# Exploring an antibody interface with a Mobiluncus protein

The target is the DUF2241 domain-containing protein from Mobiluncus: MSENATYEQMLAQINPRIGVEYVFASVTQLPPDVEPVALIREPEGITIGVTLEEAARAGLSTADPYTIITLSAPGSLDVVGLNSGIAQVLSSRSIPANIFSGIYHTHIFVPSKLANDAKAVLEDVSGQAKAWLDM

The starting antibody Fv, numbered sequentially along each chain (H: heavy, L: light; target residues have no prefix): VH: EVQLVQSGAEVKKPGESLKISCKGSGYTFTIYWIGWVRQMPGKGLEWMGMIDPGFSDTYYSEKFKVQVTISADKSISTAYLQWSSLKASDTAMYYCARGLDGGPEVLEYWGQGTLVTVSS VL: DIVMTQTPLSLSVTPGQPASISCRSSQSFPQMLEYPELHWYLQKPGQSPQLLIYEASKRASGVPDRFSGSGSGTDFTLKISRVEAEDVGVYYCMQTDQLPHTFGQGTKVEIK

Predicted complex (target, then binder):
């Protein structure tokens, strides 16, 4: 596994893909018939990310949805700097982001009303990185 | 223009080793995944695995994981597929292919193929 | 592994007539992404495979408008609105939703 990859090389390969909408809620027990895309256990409850349809069925608020943006490989648990770079690029445009690094993909949840802007920003920096590396 | 040029056809005997190559040109080799695909005589396509040459990350189909080694030498823009001990069942056409936009999912450019024949 | 099943396995078409190829996955693709991770390739006789359609419905560069793709869930379709002689070969679907990536078994298209 690469432990010292360059920032520009990482950005050139992110290939962001926009996905579907989710909401995040805190529950005391996992509702029946949901399959959360994300789950974090906290002392105050279980934070879950579920689709709008799942939220509606479980009686959870569907206000303030987030859209998932999924990056292509590499899987990023061992990659230094990728998450901080993504967070910095999005925060420079005032876009909040929750970054989840899976084994195969990094997933970014952004407010749905900012999802197209977030994808465009990520595509722009990826395109700049590709152009720089082609020099 | 983007090109993937593979090494020439091979005729081998069971038990011999083999390393075939796939040289990329016309693009930055280290930012695009290379996939390997097998096609047995008269059969369909099989995904074998892939490599990201920039980070040397490799992924294999479980069927091939212990049978072949996928590698790359980024200093010469070349990916490799290697067997330590060939079997007659390894007789096939082998393709390398480069991903679209740097991701490994969509194989946009294909090499010409390397025919490997393994017979006693 | 996700099994991709193509139907028909063979298709004879009169030039100028439409053709349709079905690809069915053994598992539903999760509705996580805007476009399904389902791609179509053509292998003409004696040639390497070439990309036709990616993400179910997007045409690759240089692919004529007569090729179109559609589908979601487990069922995907490649359509050729007017088959030409140059369209002969074997068509493969490929899923990249999950590792390992897998191809369908192929559909051979011939001219009558």
């Amino acid at each position: 596994m690469s432990e010292n990859a360059t920032y520009e090389q990482m950005l050139a390969q992110i290939n962001p893909r926009i996905g579907v909408e989710y909401v995040f809620a805190s529950v005391t027990q996992l509702p029946p018939d949901v399959e959360p895309v994300a789950l974090i256990r906290e002392p105050e409850g279980i934070t879950i990310g579920v689709t709008l349809e799942e939220a509606a069925r479980a009686g959870l608020s569907t206000a303030d949805p987030y859209t998932i943006i999924t990056l292509s490989a590499p899987g990023s648990l061992d990659v230094v700097g990728l998450n901080s770079g993504i967070a910095q690029v999005l925060s420079s445009r005032s876009i909040p982001a929750n970054i989840f690094s899976g084994i195969y993909h990094t997933h970014i949840f952004v407010p749905s009303k900012l999802a197209n802007d977030a994808k465009a920003v990520l595509e722009d920096v990826s395109g700049q990185a590709k152009a720089w590396l082609d020099m | 223009e983007v090109q993937l040029v593979q090494s020439g056809a091979e005729v081998k005997k069971p038990g011999e080793s083999l390393k075939i190559s796939c040289k990329g040109s016309g693009y930055t080799f280290t930012i695009y995944w290379i996939g390997w695909v097998r096609q047995m005589p008269g059969k369909g396509l099989e995904w074998m695995g892939m490599i990201d040459p920039g980070f040397s990350d490799t992924y294999y189909s479980e069927k091939f994981k212990v049978q072949v080694t996928i590698s790359a030498d980024k200093s010469i823009s070349t990916a490799y597929l290697q067997w330590s001990s060939l079997k007659a069942s390894d007789t096939a056409m082998y393709y390398c292919a480069r991903g679209l936009d740097g991701g490994p999912e969509v194989l946009e450019y294909w090499g010409q193929g390397t025919l490997v024949t393994v017979s006693s | 592994d996700i099994v991709m099943t193509q139907t028909p396995l063979s298709l004879s078409v009169t030039p100028g007539q439409p053709a349709s190829i079905s690809c069915r996955s053994s598992q539903s693709f999760p509705q996580m992404l805007e476009y399904p991770e389902l791609h179509w390739y053509l292998q003409k006789p004696g040639q390497s495979p070439q990309l036709l359609i990616y993400e179910a419905s997007k045409r690759a560069s240089g692919v004529p408008d007569r090729f179109s793709g559609s589908g979601s869930g487990t069922d995907f379709t490649l359509k050729i609105s007017r088959v030409e002689a140059e369209d002969v070969g074997v068509y493969y679907c490929m899923q990249t939703d999950q590792l390992p990536h897998t191809f369908g078994q192929g559909t051979k298209v011939e001219i009558k």

However plausible they seem, all structures and binding effects here are computed, not measured.

## H:p.Asp52Gly + H:p.Asp101Arg

Problem: H:Asp52 hydrogen-bonds to Gln13, while H:Asp101 grazes Asn15 and Lys130. What happens with glycine and arginine instead?

Solution: Binding is predicted to weaken, and no reliable pose emerges. Glycine cannot supply the side-chain bond, and arginine may repel Lys130. The starting design remains the template, the best so far.

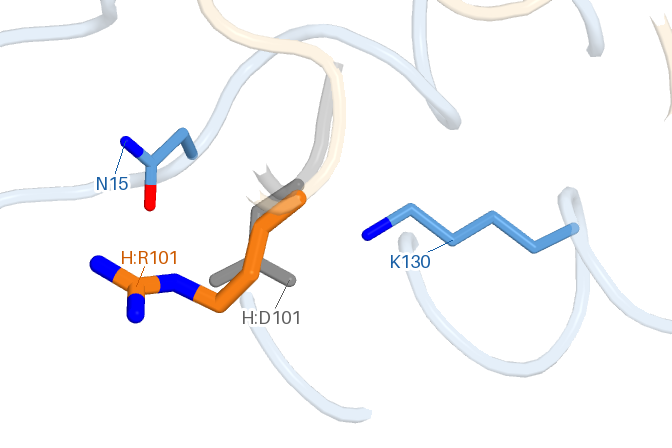
H:p.Asp101Arg beside Asn15 and Lys130, with the old side chain gray, the new one orange and target residues blue. In every panel, a dashed line is a polar contact in that particular model; some don't hold up in repeat predictions, and the text doesn't count them.

## H:p.Thr28Lys + H:p.Ile31Trp + H:p.Gly103His + L:p.Glu34Tyr

Problem: H:Thr28 hydrogen-bonds to Asp134, and H:Ile31 nestles against helical Gln9, Ala12, Gln13, Lys130 and Leu133. H:Gly103 skims Asn15 and Ser72; L:Glu34 pairs backbones with Ile18. How do larger residues fare?

Solution: The modelled interface deteriorates sharply, leaving placement uncertain. Tryptophan may crowd the helices, though any of these changes could contribute.

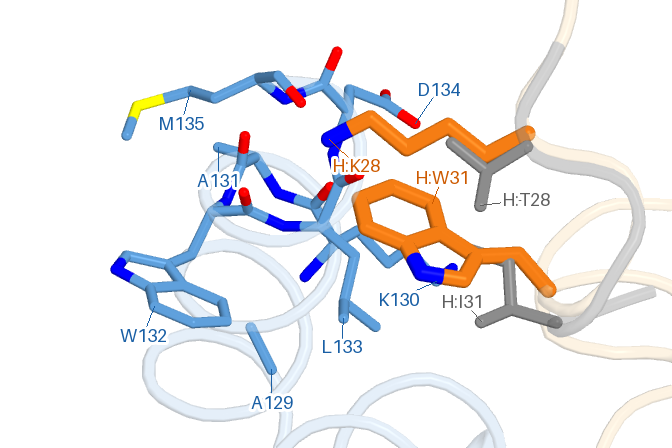
H:p.Ile31Trp + H:p.Thr28Lys, overlaid on the template's pose near Lys130, Leu133 and Asp134.

## H:p.Ile31Lys + H:p.Trp33Val

Problem: H:Ile31 lies against the helices and H:Trp33 against Ala73. What do lysine and valine do here?

Solution: They are predicted to weaken binding greatly. The new contacts are unclear, but burying a charge and shrinking an aromatic surface could both cost.

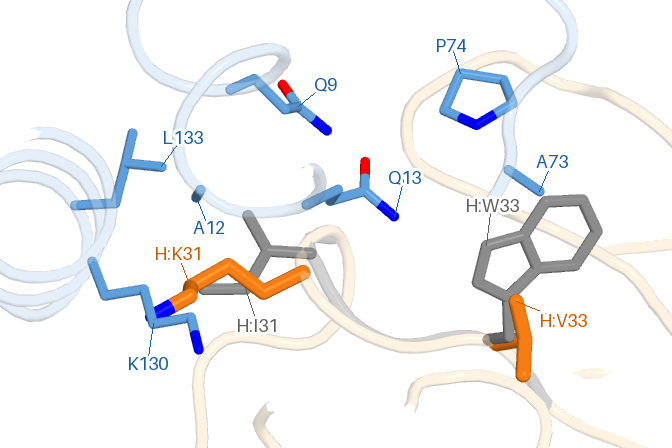
H:p.Ile31Lys + H:p.Trp33Val, overlaid on the template's pose near Gln13, Ala73 and Lys130.

## H:p.Ile31Leu + H:p.Phe55Lys + L:p.Met32Phe + L:p.Tyr35Phe

Problem: Near H:Ile31, H:Phe55 covers Gln9, Met10 and Pro74. L:Met32 touches Ile68 and pairs backbones with Val20, whereas L:Tyr35 lacks a steady partner. What follows from reshaping these mostly nonpolar residues?

Solution: Predicted binding weakens severely, with no dependable pose. Replacing the H:Phe55 ring with a charge is one plausible cause.

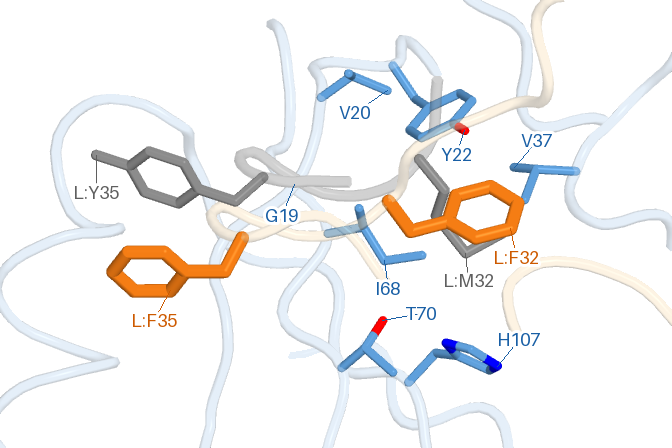
L:p.Met32Phe + L:p.Tyr35Phe with Val20, Tyr22 and Ile68.

## H:p.Gly54Ala + H:p.Asp57Val + H:p.Glu105Asp + L:p.Met32Leu

Problem: H:Gly54 brushes Gln9 and H:Asp57 brushes Pro74. H:Glu105 forms a salt bridge with Arg17, and L:Met32 meets Ile68. Do these mostly modest changes matter?

Solution: The modelled interface deteriorates, and its geometry is unresolved. Aspartate keeps the charge but may be too short to reach Arg17.

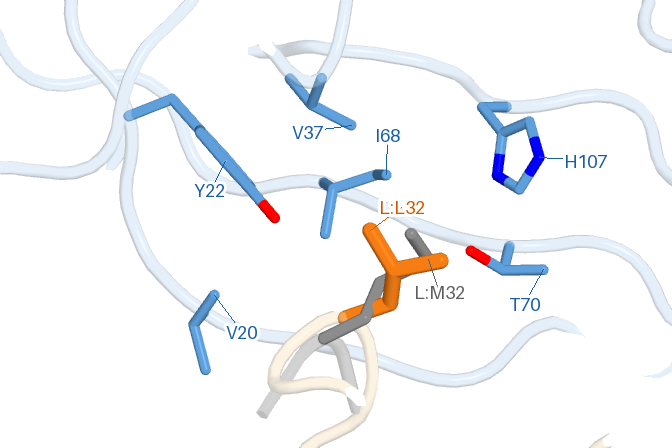
L:p.Met32Leu with Val20, Ile68 and His107.

## H:p.Thr28Phe + H:p.Gly54Leu + H:p.Glu105Tyr + L:p.Glu55Gln

Problem: Both glutamates pair with Arg17, H:Thr28 bonds to Asp134, and H:Gly54 borders Gln9. What comes of adding bulk and removing charge?

Solution: Binding is predicted to weaken markedly. No pose is trustworthy, but stripping acidic partners from Arg17 probably contributes.

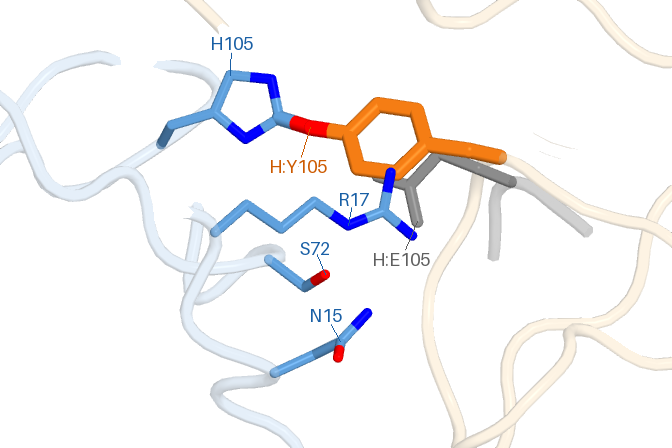
H:p.Glu105Tyr with Arg17, Ser72 and His105.

## H:p.Trp33Tyr + H:p.Pro104Gly

Problem: H:Trp33 rests on Ala73, and H:Pro104 just reaches Ser72. How do a smaller ring and a freer backbone behave?

Solution: The pair is predicted to weaken binding, without a clear pose. Reduced packing or a looser CDR-H3 loop could be responsible.

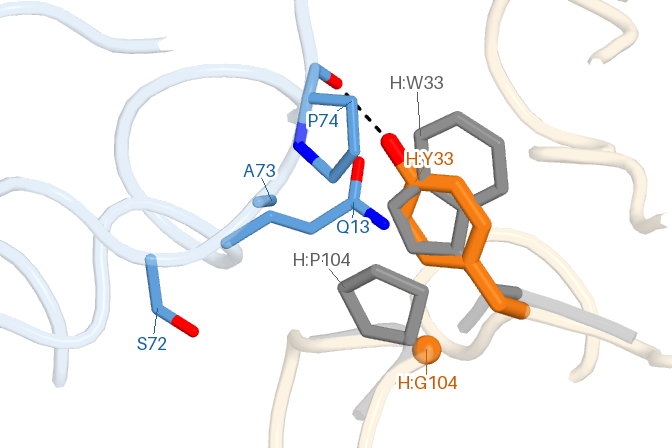
H:p.Trp33Tyr + H:p.Pro104Gly beside Ser72, Ala73 and Pro74.

## H:p.Thr30Lys + H:p.Asp52Asn

Problem: H:Thr30 lightly touches Gln9 and Gln13; H:Asp52 hydrogen-bonds to Gln13. What do a long lysine and a neutral amide bring?

Solution: The modelled interface improves, and this variant becomes the template. H:Lys30 lies along Gln9 and hydrogen-bonds to it, while H:Asn52 keeps the Gln13 bond. The H:Gly102 backbone also bonds to Gln13, and H:Tyr59 reaches Pro74. Asparagine may satisfy Gln13 without the cost of burying a charge, though neither change is tested alone.

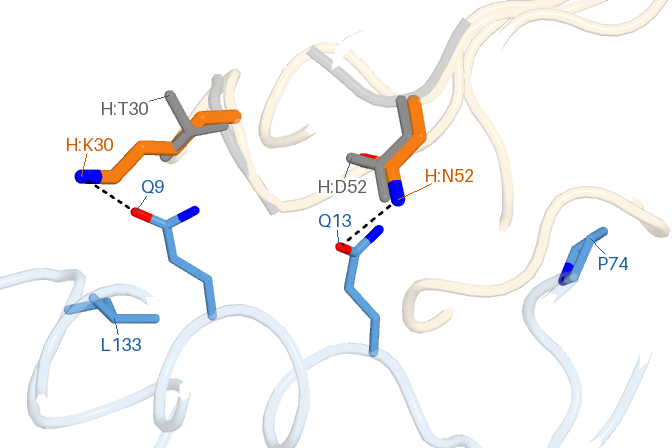
H:p.Thr30Lys + H:p.Asp52Asn beside Gln9 and Gln13.

## H:p.Thr28Ser + H:p.Trp33Pro + H:p.Gly54Leu + L:p.Glu34Asp

Problem: H:Thr28 bonds to Asp134, H:Trp33 covers Ala73 and Pro74, H:Gly54 skirts Gln9, and L:Glu34 holds Ile18. How does replacing them together turn out?

Solution: Predicted binding weakens steeply, and the contacts cannot be assigned. Proline removes the aromatic surface and may distort CDR-H1; leucine may not fit where glycine does.

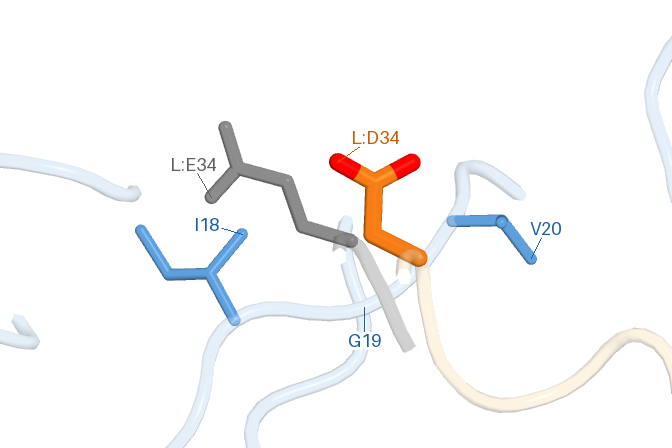
L:p.Glu34Asp alongside Ile18, Gly19 and Val20.

## H:p.Phe55Tyr + H:p.Gly102Pro + H:p.Pro104Gly + L:p.Leu99Trp

Problem: H:Phe55 now contacts Thr6, Gln9 and Met10, and H:Gly102 bonds to Gln13. H:Pro104 meets Pro74, and L:Leu99 meets Tyr104. What if the proline moves and larger aromatics enter?

Solution: Binding is predicted to strengthen, giving a new template. H:Tyr55 spans Ala5, Met10, Gln13, Ala73 and Pro74, and L:Trp99 lies against Tyr104. H:Pro102 presses on Gln13 and Lys130, H:Gly104 grazes Asn15, and the H:Gly103 backbone bonds to Ser72.

Together these gains apparently outweigh losing H:Ile31's backbone bond to Gln13 and the Pro74 contacts of H:Trp33 and H:Tyr59. H:p.Pro104Gly also appears in an earlier setback, so a group's result cannot be assigned to each member.

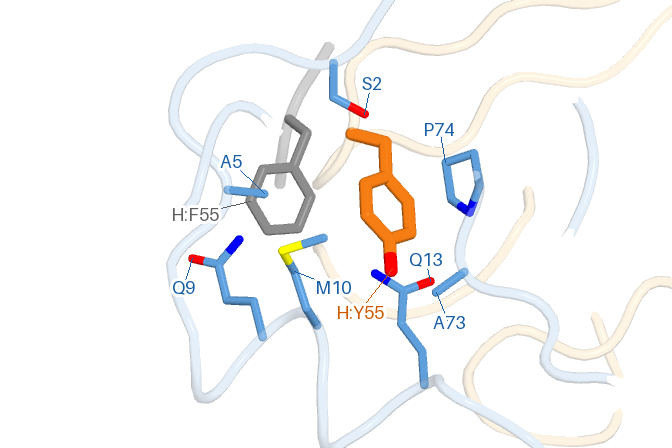
H:p.Phe55Tyr among Ala5, Met10, Gln13, Ala73 and Pro74.

## H:p.Ile31Asn + L:p.Trp99Lys

Problem: H:Ile31 fits against Gln9, Ala12 and Gln13, and L:Trp99 against Tyr104. How do polar replacements compare?

Solution: The modelled interface deteriorates greatly. Asparagine only skims the helices, and lysine finds no lasting partner. H:Lys30 gains a backbone bond to Gln13, but H:Tyr55 and H:Pro102 lose their packing there. Nonpolar surface seems important at one or both changed sites.

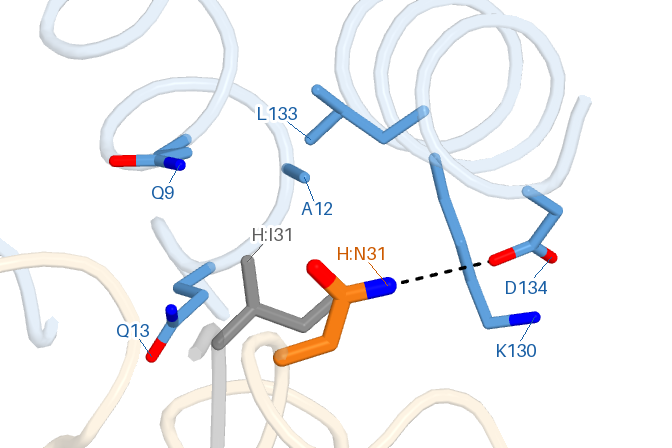
H:p.Ile31Asn with Gln9, Ala12, Gln13 and Leu133.

## H:p.Tyr59Phe + H:p.Gly104Thr + L:p.Met32Arg + L:p.Glu34Ser

Problem: H:Tyr59 touches Tyr104, and H:Gly104 borders Asn15. L:Met32 and L:Glu34 pair backbones with Val20 and Ile18, the methionine also contacting Ile68 and His107. Does side-chain identity matter here?

Solution: This variant is predicted to weaken binding substantially and cannot be placed reliably. Arginine's charge may suit nonpolar Ile68 poorly, disturbing the backbone pairing too.

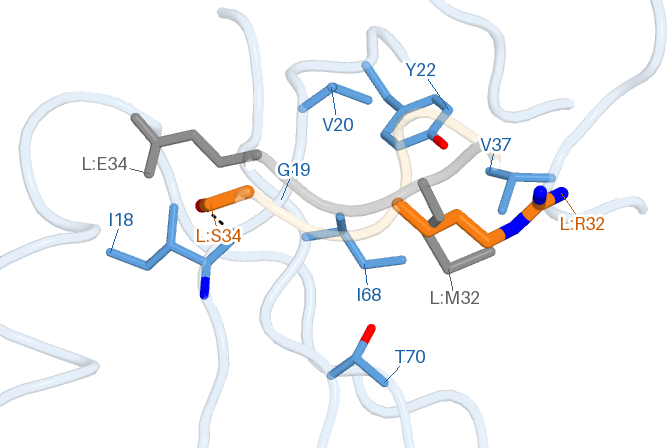
L:p.Met32Arg + L:p.Glu34Ser with Ile18, Val20 and Ile68.

## H:p.Tyr55Phe + L:p.Met32Leu

Problem: H:Tyr55 stretches from Ala5 to Ala73 and Pro74; L:Met32 reaches Ile68 and His107. What does dropping a hydroxyl and introducing a branch do?

Solution: Predicted binding weakens. Phenylalanine picks up Gln9 but loses Ala5 and Ala73; leucine keeps Val20 and Ile68 but misses His107. Shorter reach at either position could explain this.

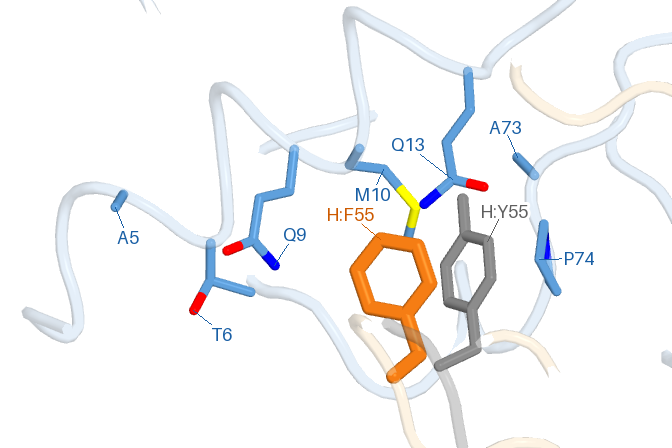
H:p.Tyr55Phe near Ala5, Gln9, Met10 and Ala73.

## H:p.Lys30Thr + H:p.Asp57Val

Problem: H:Lys30 bonds to Gln9, while H:Asp57 sits at the fringe of Pro74. What happens when threonine returns and valine replaces the acid?

Solution: The modelled interface improves, and both changes enter the template. H:Thr30 keeps the Gln9 bond and packing and adds a backbone bond to Gln13, so lysine appears dispensable. H:Val57 still only brushes Pro74; its contacts do not explain any contribution.

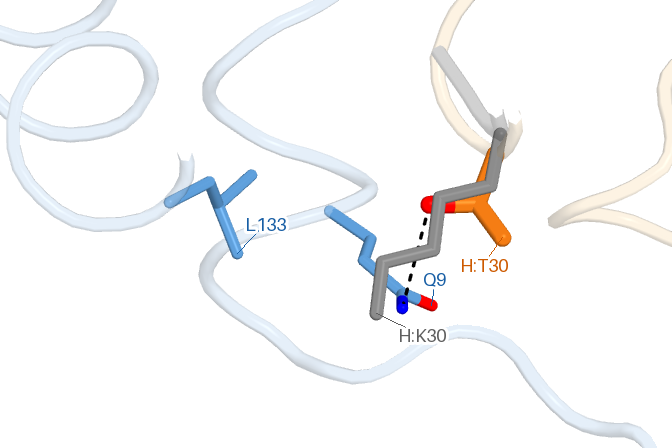
H:p.Lys30Thr with Gln9 and Leu133.

## H:p.Tyr32Arg + H:p.Asp101Pro

Problem: H:Tyr32 has only glancing contact with Lys130, as does H:Asp101 with Asn15. How do arginine and proline fare at these margins?

Solution: Binding is predicted to weaken, so the template stands. H:Arg32 grazes Gln13, H:Pro101 settles against Asn15, and H:Ile31 gains Lys130. However, L:Met32 loses His107 and L:Glu34 its packing on Ile18, suggesting that local gains come at the light chain's expense.

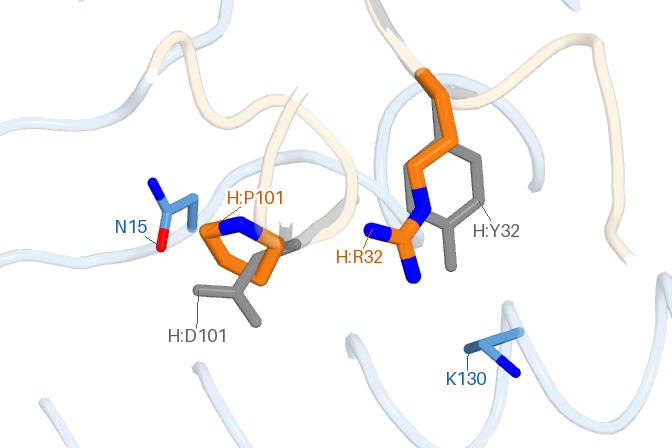
H:p.Asp101Pro + H:p.Tyr32Arg beside Asn15 and Lys130.

## The resulting design

The best design carries H:p.Asp52Asn + H:p.Phe55Tyr + H:p.Asp57Val + H:p.Gly102Pro + H:p.Pro104Gly + L:p.Leu99Trp, together predicted to strengthen binding greatly over the start.

Its sequence: VH: EVQLVQSGAEVKKPGESLKISCKGSGYTFTIYWIGWVRQMPGKGLEWMGMINPGYSVTYYSEKFKVQVTISADKSISTAYLQWSSLKASDTAMYYCARGLDPGGEVLEYWGQGTLVTVSS VL: DIVMTQTPLSLSVTPGQPASISCRSSQSFPQMLEYPELHWYLQKPGQSPQLLIYEASKRASGVPDRFSGSGSGTDFTLKISRVEAEDVGVYYCMQTDQWPHTFGQGTKVEIK

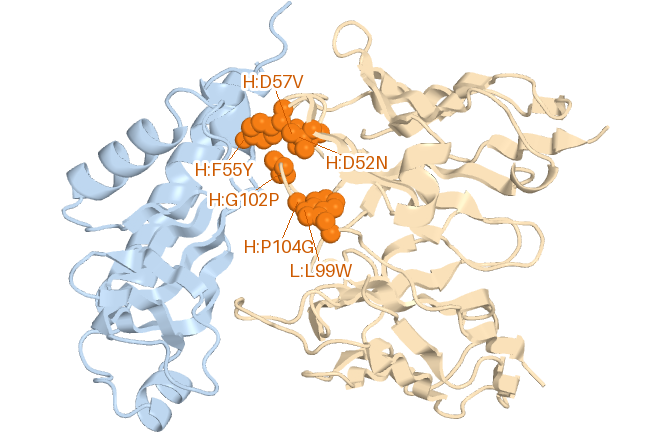
The final complex, with the target pale blue, the binder pale orange and side chains differing from the start as orange spheres.

## What does this target want?

At the helices, the predictions favor nonpolar H:Ile31 surrounded by neutral hydrogen-bonding residues: H:Thr28 for Asp134, H:Thr30 for Gln9 and H:Asn52 for Gln13. At the target's loops they favor aromatics, with H:Tyr55 over Ala73 and Pro74, and H:Tyr59 and L:Trp99 against Tyr104. In CDR-H3, H:Pro102 supplies packing and H:Gly103 a backbone bond to Ser72.

Along the strand, they favor backbone pairing by L:Met32 and L:Glu34, with flexible methionine reaching Ile68 and His107. Acidic L:Glu37 and L:Glu55 hold Arg17, while H:Glu105 ends up hydrogen-bonded to His105.

The predictions disfavor variants that replace H:Ile31, H:Trp33 or L:Met32, enlarge H:Gly54, or shorten or neutralize the acids around Arg17. Because those changes always come in groups, each caution remains an inference.